# Nanobody substitutions against a putative pre-16S rRNA nuclease

A helical leucine, a hydrophobic side chain among arginines, glutamates and serines, marks this site on the putative pre-16S rRNA nuclease of a Planctomycetota bacterium. All structures and changes in binding described here are predictions rather than measurements.

Target sequence: MKGRVLAVDYGGRRTGLAVSDPLRIVASPLPPIDSRSLEETVAAVAAVVREREVRVVVVGMPYLPSGLEGEQCARVRLFLSSLREALPEGVAVESLDERFTTREAERLLRPTGRRRRELKEHIDSTAAVVLLRDYLGSGGVD

Starting nanobody: QVQLQESGGGLVQAGGSLRLSCAASGNDLGYFDMGWYRQAPGKEREFVAAIGYRGTTAYADSVKGRFTISRDNAKNTVYLQMNSLKPEDTAVYYCASLPRKYWGQGTQVTVSS

Co-folded model of the target and the binder:
Amino acid sequence: MKGRVLAVDYGGRRTGLAVSDPLRIVASPLPPIDSRSLEETVAAVAAVVREREVRVVVVGMPYLPSGLEGEQCARVRLFLSSLREALPEGVAVESLDERFTTREAERLLRPTGRRRRELKEHIDSTAAVVLLRDYLGSGGVD
Amino acid sequence: QVQLQESGGGLVQAGGSLRLSCAASGNDLGYFDMGWYRQAPGKEREFVAAIGYRGTTAYADSVKGRFTISRDNAKNTVYLQMNSLKPEDTAVYYCASLPRKYWGQGTQVTVSS
Repeated sequence: MKGRVLAVDYGGRRTGLAVSDPLRIVASPLPPIDSRSLEETVAAVAAVVREREVRVVVVGMPYLPSGLEGEQCARVRLFLSSLREALPEGVAVESLDERFTTREAERLLRPTGRRRRELKEHIDSTAAVVLLRDYLGSGGVD
Repeated sequence: QVQLQESGGGLVQAGGSLRLSCAASGNDLGYFDMGWYRQAPGKEREFVAAIGYRGTTAYADSVKGRFTISRDNAKNTVYLQMNSLKPEDTAVYYCASLPRKYWGQGTQVTVSS
């Protein structure tokens, strides 16, 4: 049985969000979280998980180009730990390597039509959309 | 201004243990998330372990289950207990605040086979 996937791009000035439909076909941006507080960000993500009945949360891991974990990974790892404690047992929390998503995010910044207006309104969530599409393309976890 | 000083490094045989300390002077560490990082010769500095100001901990995959980060706010100190040490753990270990505003000088850990 499928269910919504929420992608989280944590560690920047704002936290980007994207959510799938229950059948995991479409990835849509959500308004970013404008907080630097770990606790506030965890609470806001947990609220989205409850509101949208999310089954899987995927968080981008900003590995260094070498594949090592740098200082940004430290922040994401604390976020992952806190998020796992805040979410119900039935919600999976996973991480996904972000090293190769920058070019894809740039391509998404030039959409046309109604998708362009929606992405422009939530520009800080574009990386989360790319992360979510990458996760869904890899088969995902249910 | 906060100054951080690491101590407790040294030479140890594989399978052994060390406890690193990070003592702060100036401001109270109790309001900061804190982390340990390491840098081996010729390699980039990498994350090892972190502890939130409310006590949540996180670890890099390479050390999970072997290392334990803790804090003693009364002593204004953060610790890294390192068990089951491997030669691959040989590095200079640094303590830092998160986000990284304050940074220690480092302490050498050498694990011989």

Numbering runs sequentially along each chain, without an antibody scheme. At the start, binder Asp33, Ala50 and Ala58 surround that leucine, target Leu78. Binder Arg54, Asp61 and Arg100 form salt bridges with target Glu39, Arg77 and Glu71, respectively. Each candidate is built on and compared with the current lead, initially this nanobody.

## Thr56Tyr, Thr57Asn and Tyr59Thr

Tyrosine in place of Thr56, asparagine in place of Thr57 and threonine in place of Tyr59 are together predicted to be harmful. In the lead's CDR2, Thr56 rests against target Ser81, the Thr57 backbone hydrogen-bonds to that serine, and Tyr59 grazes target Arg77. The candidate cannot be placed reliably on the target, and no single substitution can be blamed.

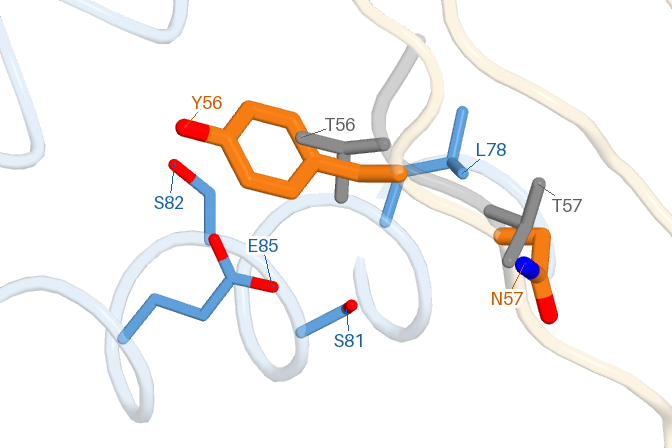
Thr56Tyr and Thr57Asn near target Leu78, Ser81, Ser82 and Glu85, with old side chains gray, new ones orange and target residues blue. Only one of the repeated predictions is pictured each time, with dashes for its possible hydrogen bonds; a bond that most other predictions lack is treated as absent in the text.

## Asp33Leu, Ile51Tyr and Leu98Phe

With leucine in place of Asp33, tyrosine in place of Ile51 and phenylalanine in place of Leu98, computed binding goes down sharply. Asp33 and, marginally, Ile51 touch target Leu78 in the lead, while Leu98 meets target Ala74. The added bulk may crowd this helix, although no dependable complex emerges to show it.

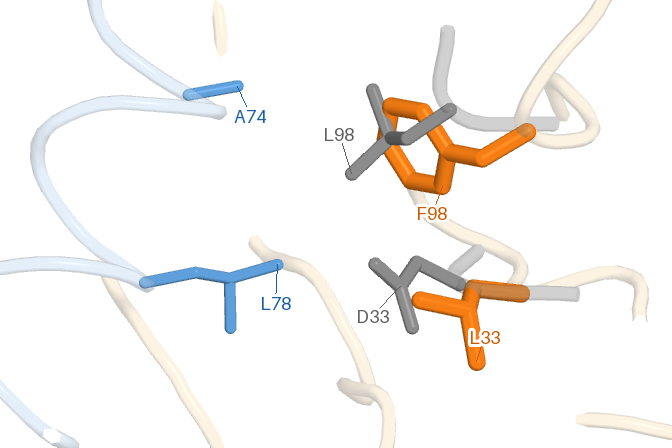
Leu98Phe and Asp33Leu, overlaid on the lead's pose beside target Ala74 and Leu78.

## Arg54Tyr

Tyrosine in place of Arg54 brings a large predicted loss. This CDR2 arginine lies against target Glu39 and pairs with its charge. A rigid, neutral phenol may fit that spot poorly, but its contacts are unresolved.

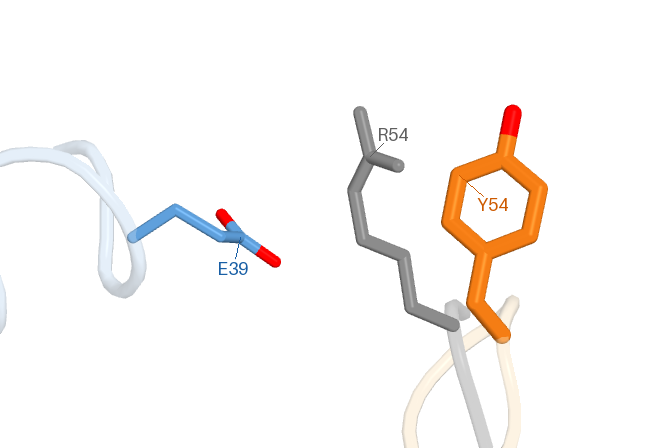
Arg54Tyr, overlaid on the lead's pose beside target Glu39.

## Asp33Thr

Threonine in place of Asp33 comes out far behind in the prediction. The CDR1 aspartate sits against target Leu78, and the candidate has no convincing binding mode. Contact with a leucine does not explain why an acidic side chain is preferred.

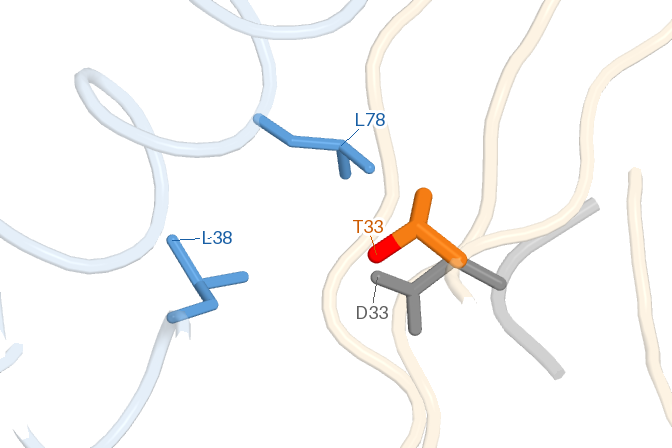
Asp33Thr near target Leu38 and Leu78.

## Leu98Ile

Isoleucine in place of Leu98 is predicted to be helpful and is carried forward. This CDR3 position trades contact with target Ala74 for contact with neighboring Arg75. The side chains are equal in size, so branching closer to the backbone may suit the helix surface.

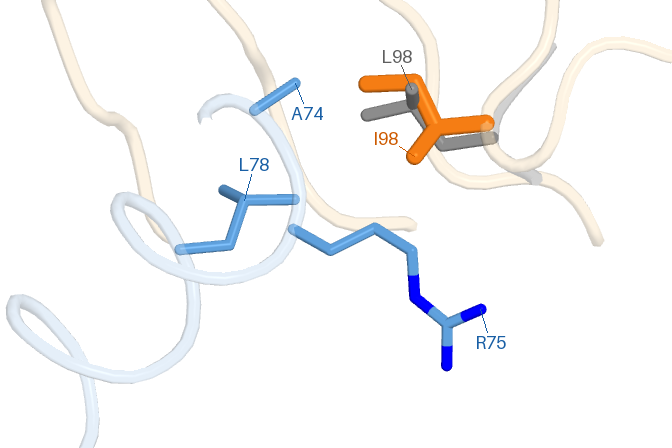
Leu98Ile near target Ala74, Arg75 and Leu78.

## Gly52Leu

Leucine in place of Gly52 is predicted to be very harmful. The CDR2 glycine only brushes target Leu78, and the candidate's placement is uncertain. There may be no room for a side chain, or the loop may need glycine's backbone freedom.

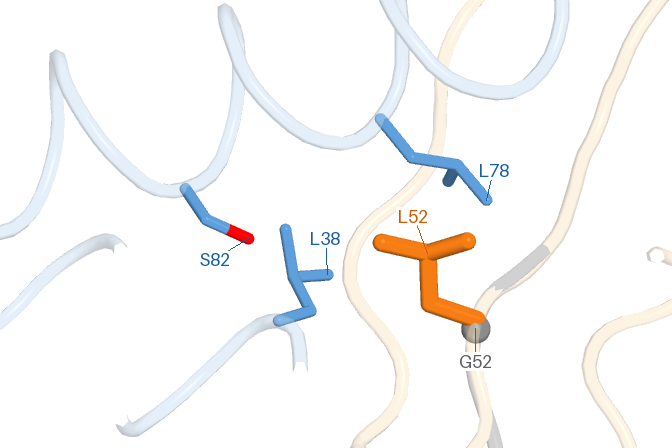
Gly52Leu, overlaid on the lead's pose near target Leu38, Leu78 and Ser82.

## Asp33Leu, Ala58Phe and Ile98Lys

Combining leucine in place of Asp33, phenylalanine in place of Ala58 and lysine in place of Ile98 gives a large predicted loss. In the lead, Asp33 meets target Leu78, Ala58 fits against target Arg77 and Leu78, and Ile98 touches target Arg75. Crowding by the ring and repulsion between lysine and Arg75 are plausible, but no reliable complex is available and the effects are not separated.

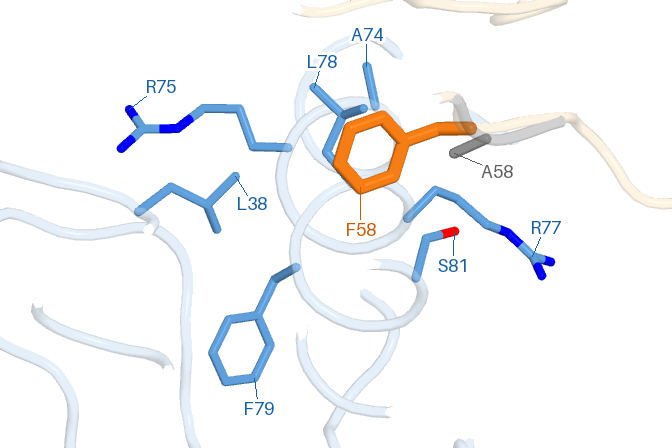
Ala58Phe, overlaid on the lead's pose near target Arg77, Leu78 and Ser81.

## Ala50Lys, Arg54Lys and Thr56Lys

Lysines in place of Ala50, Arg54 and Thr56 send computed binding far down. The original CDR2 residues contact target Leu78, Glu39 and Ser81, respectively, and the new contacts cannot be assigned. Position 54 keeps its charge, but a long, charged side chain at 50 may be costly beside the hydrophobic leucine.

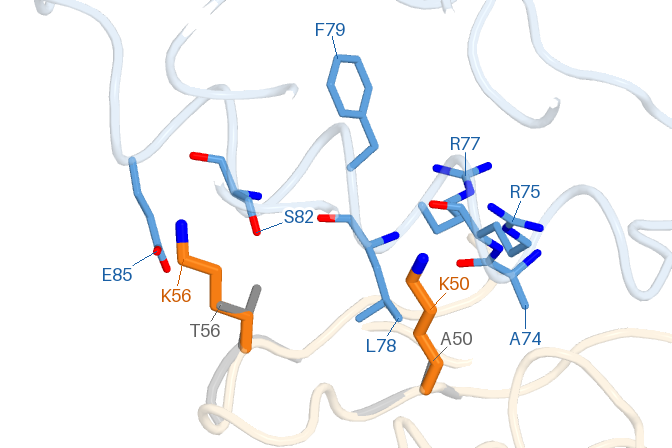
Thr56Lys and Ala50Lys, overlaid on the lead's pose near target Ala74, Leu78, Ser82 and Glu85.

## Pro99Asp

Aspartate in place of Pro99 comes out ahead in the prediction and joins Ile98 in the current lead. Neither residue touches the target consistently, but binder Ile98 gains contact with target Ala74, and binder Trp103 with target Glu71. The benefit is probably indirect, perhaps because CDR3 settles differently without proline's constraining ring.

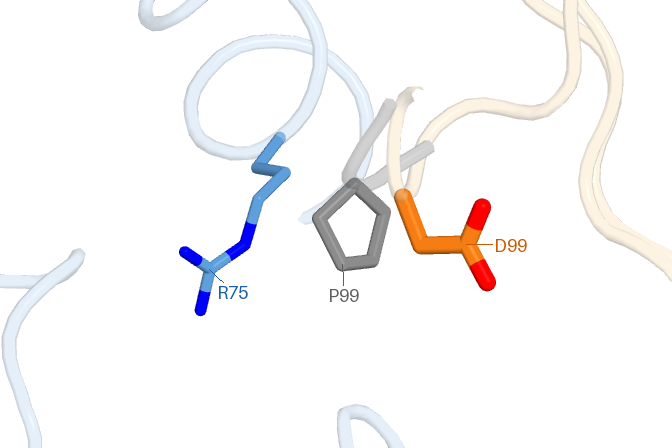
Pro99Asp near target Arg75.

## Arg54Asn

With asparagine in place of Arg54, computed binding drops steeply. The salt bridge to target Glu39 disappears, and no lasting contact replaces it. The short amide may be unable to reach the target.

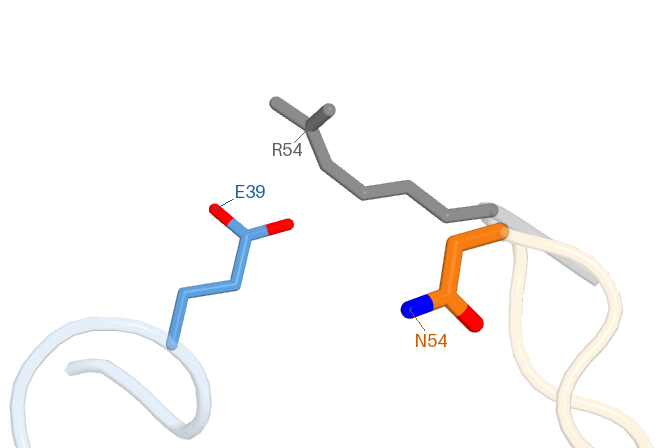
Arg54Asn near target Glu39.

## Thr57Ser

Serine in place of Thr57 is predicted to be harmless, with no clear gain, so the lead keeps threonine. Both residues hydrogen-bond to target Ser81 through the backbone, which probably makes the threonine methyl group dispensable.

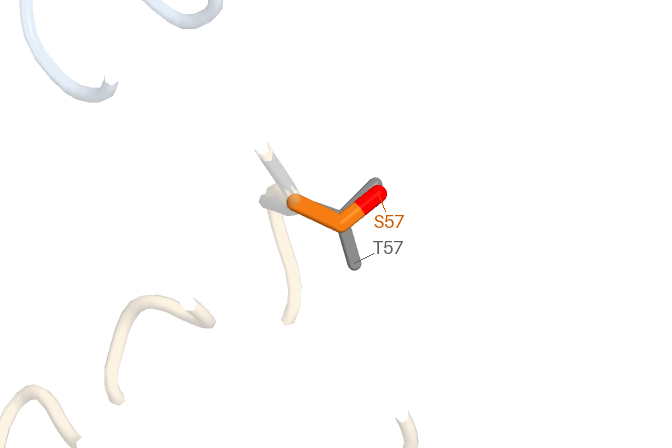
Thr57Ser, with no target residue near enough to be drawn.

## Gly52Asp

Aspartate in place of Gly52 falls far behind in the prediction. Glycine lies at the edge of target Leu78, whereas the candidate finds no well-defined position. Acidic and hydrophobic replacements fare alike, suggesting a constraint of space or backbone shape.

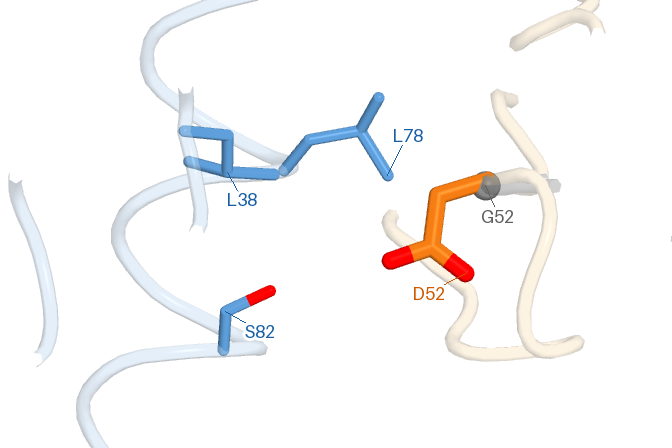
Gly52Asp, overlaid on the lead's pose near target Leu38, Leu78 and Ser82.

## Arg54His

Histidine in place of Arg54 leaves computed binding about level and is not adopted. The salt bridge to target Glu39 gives way to a faint touch, so that bridge appears not to be essential. The contacts do not fully explain why histidine is tolerated when tyrosine and asparagine are not.

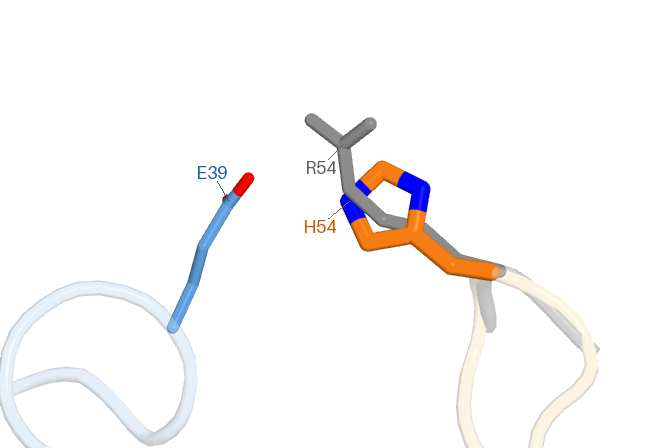
Arg54His near target Glu39.

## Ile98Met

Methionine in place of Ile98 produces a large predicted loss. In the current lead, isoleucine spans target Ala74, Arg75 and Leu78, while methionine retains only Arg75, adding a backbone hydrogen bond to it.

The nanobody also moves on the target. Binder Tyr37 gains a hydrogen bond to target Glu71 but leaves Ala74, and binder Phe47 and Thr56 pick up target Glu71 and Leu78, respectively. Binder Glu44 loses its contact with target Leu64 and its hydrogen bond to Ser66. The long, flexible side chain seems to seat the helix less well, despite the new interactions.

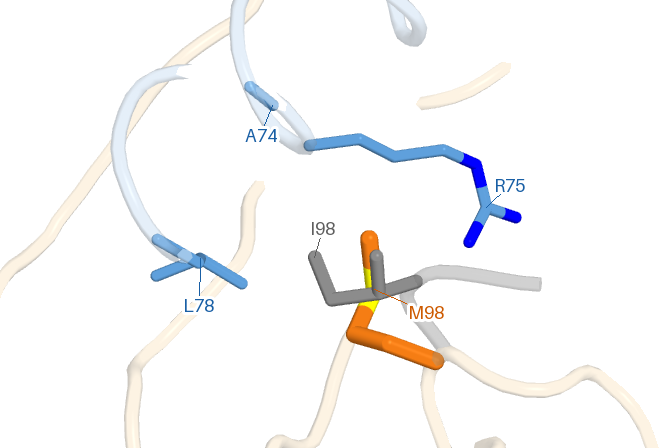
Ile98Met near target Ala74, Arg75 and Leu78.

## Arg100Gln

Glutamine in place of Arg100 comes out roughly even in the prediction, and arginine stays. Glutamine still lies against target Glu71 but forms no salt bridge, and binder Ile98 loses touch with target Ala74. The charge pair apparently adds little, as is common where water competes for both partners.

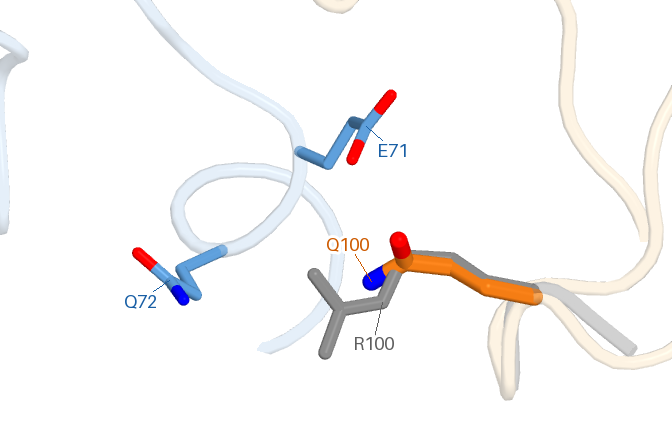
Arg100Gln near target Glu71 and Gln72.

## Asp33Gly

Glycine in place of Asp33 is predicted to be severely harmful. It removes the side chain that meets target Leu78, and no trustworthy arrangement of the complex results. Together with the threonine candidate, this suggests a role for aspartate's particular shape or charge.

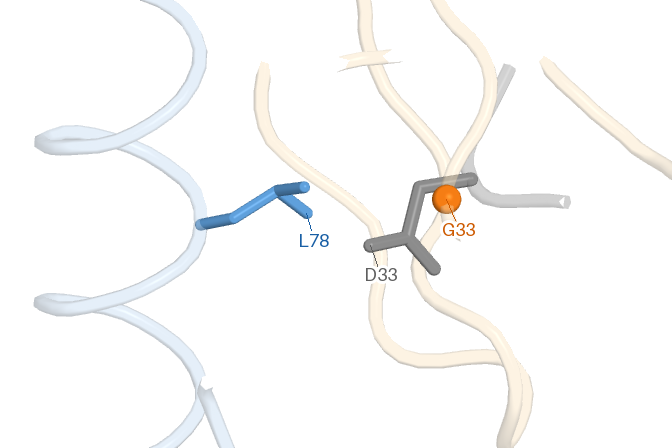
Asp33Gly near target Leu78.

## Ile51Phe, Tyr53Gln and Ile98Val

With phenylalanine in place of Ile51, glutamine in place of Tyr53 and valine in place of Ile98, computed binding goes up, and all three are kept. Phe51 skims target Leu78 as isoleucine does, Gln53 gives up tyrosine's contact with target Glu39, and Val98 holds target Ala74 and Arg75 but not Leu78. These contacts do not account for the gain, which can be credited only to the combination.

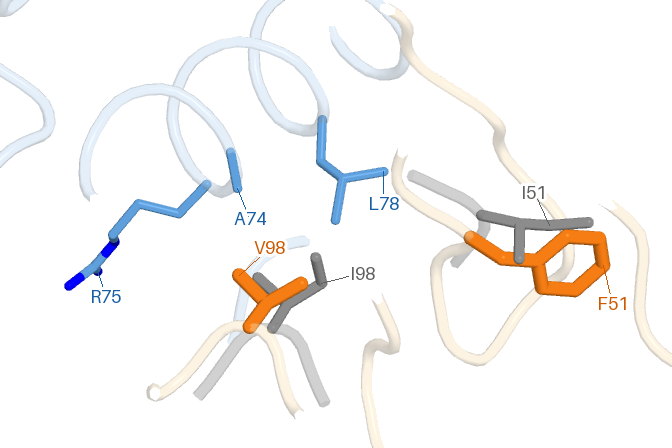
Ile98Val and Ile51Phe near target Ala74, Arg75 and Leu78.

## The resulting nanobody

The best design carries Phe51, Gln53, Val98 and Asp99, and comes out far ahead of the start in the prediction.

Final sequence: QVQLQESGGGLVQAGGSLRLSCAASGNDLGYFDMGWYRQAPGKEREFVAAFGQRGTTAYADSVKGRFTISRDNAKNTVYLQMNSLKPEDTAVYYCASVDRKYWGQGTQVTVSS

Its interface is modelled with confidence and draws heavily on the framework, where binder Tyr37, Arg45 and Trp103 gather around target Glu71, Arg45 through a salt bridge. In CDR2, Arg54 still touches target Glu39, now without a salt bridge.

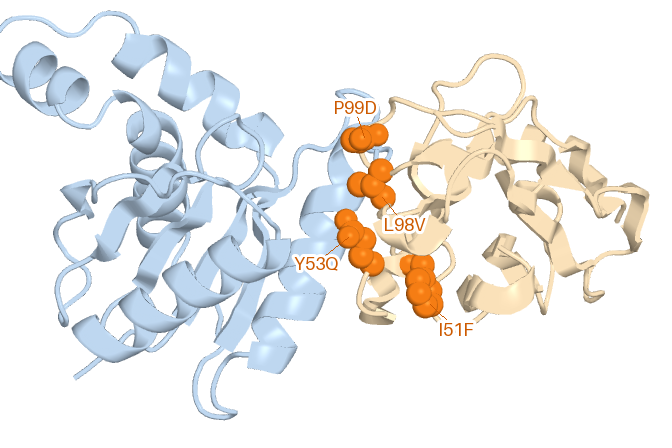
The final complex, with the target pale blue, the binder pale orange and side chains that differ from the start as orange spheres.

## What the predictions favor

The predictions favor a close fit along the target helix from Glu71 to Ser81. Binder Phe47 covers target Cys73, Ala74 and Arg77 and bonds backbone to backbone with Glu69. Binder Asp61 pairs with target Arg77, and binder Glu44 and Glu46 meet the target loop from Leu64 to Leu68. These framework positions are untested by substitution.

Around target Leu78, the preferred binder residues are aspartate at 33 and glycine at 52, probably with small side chains at 50 and 58, although those are varied only in combinations. Position 98 favors a compact, beta-branched hydrophobic residue, and 99 favors aspartate over proline. Arginine or histidine serves at 54, threonine or serine at 57, and arginine or glutamine at 100.

The predictions argue against replacing Asp33 or Gly52, against tyrosine or asparagine at 54 and methionine at 98, and, less certainly, against aromatic rings or lysines where the binder already sits close to the helix.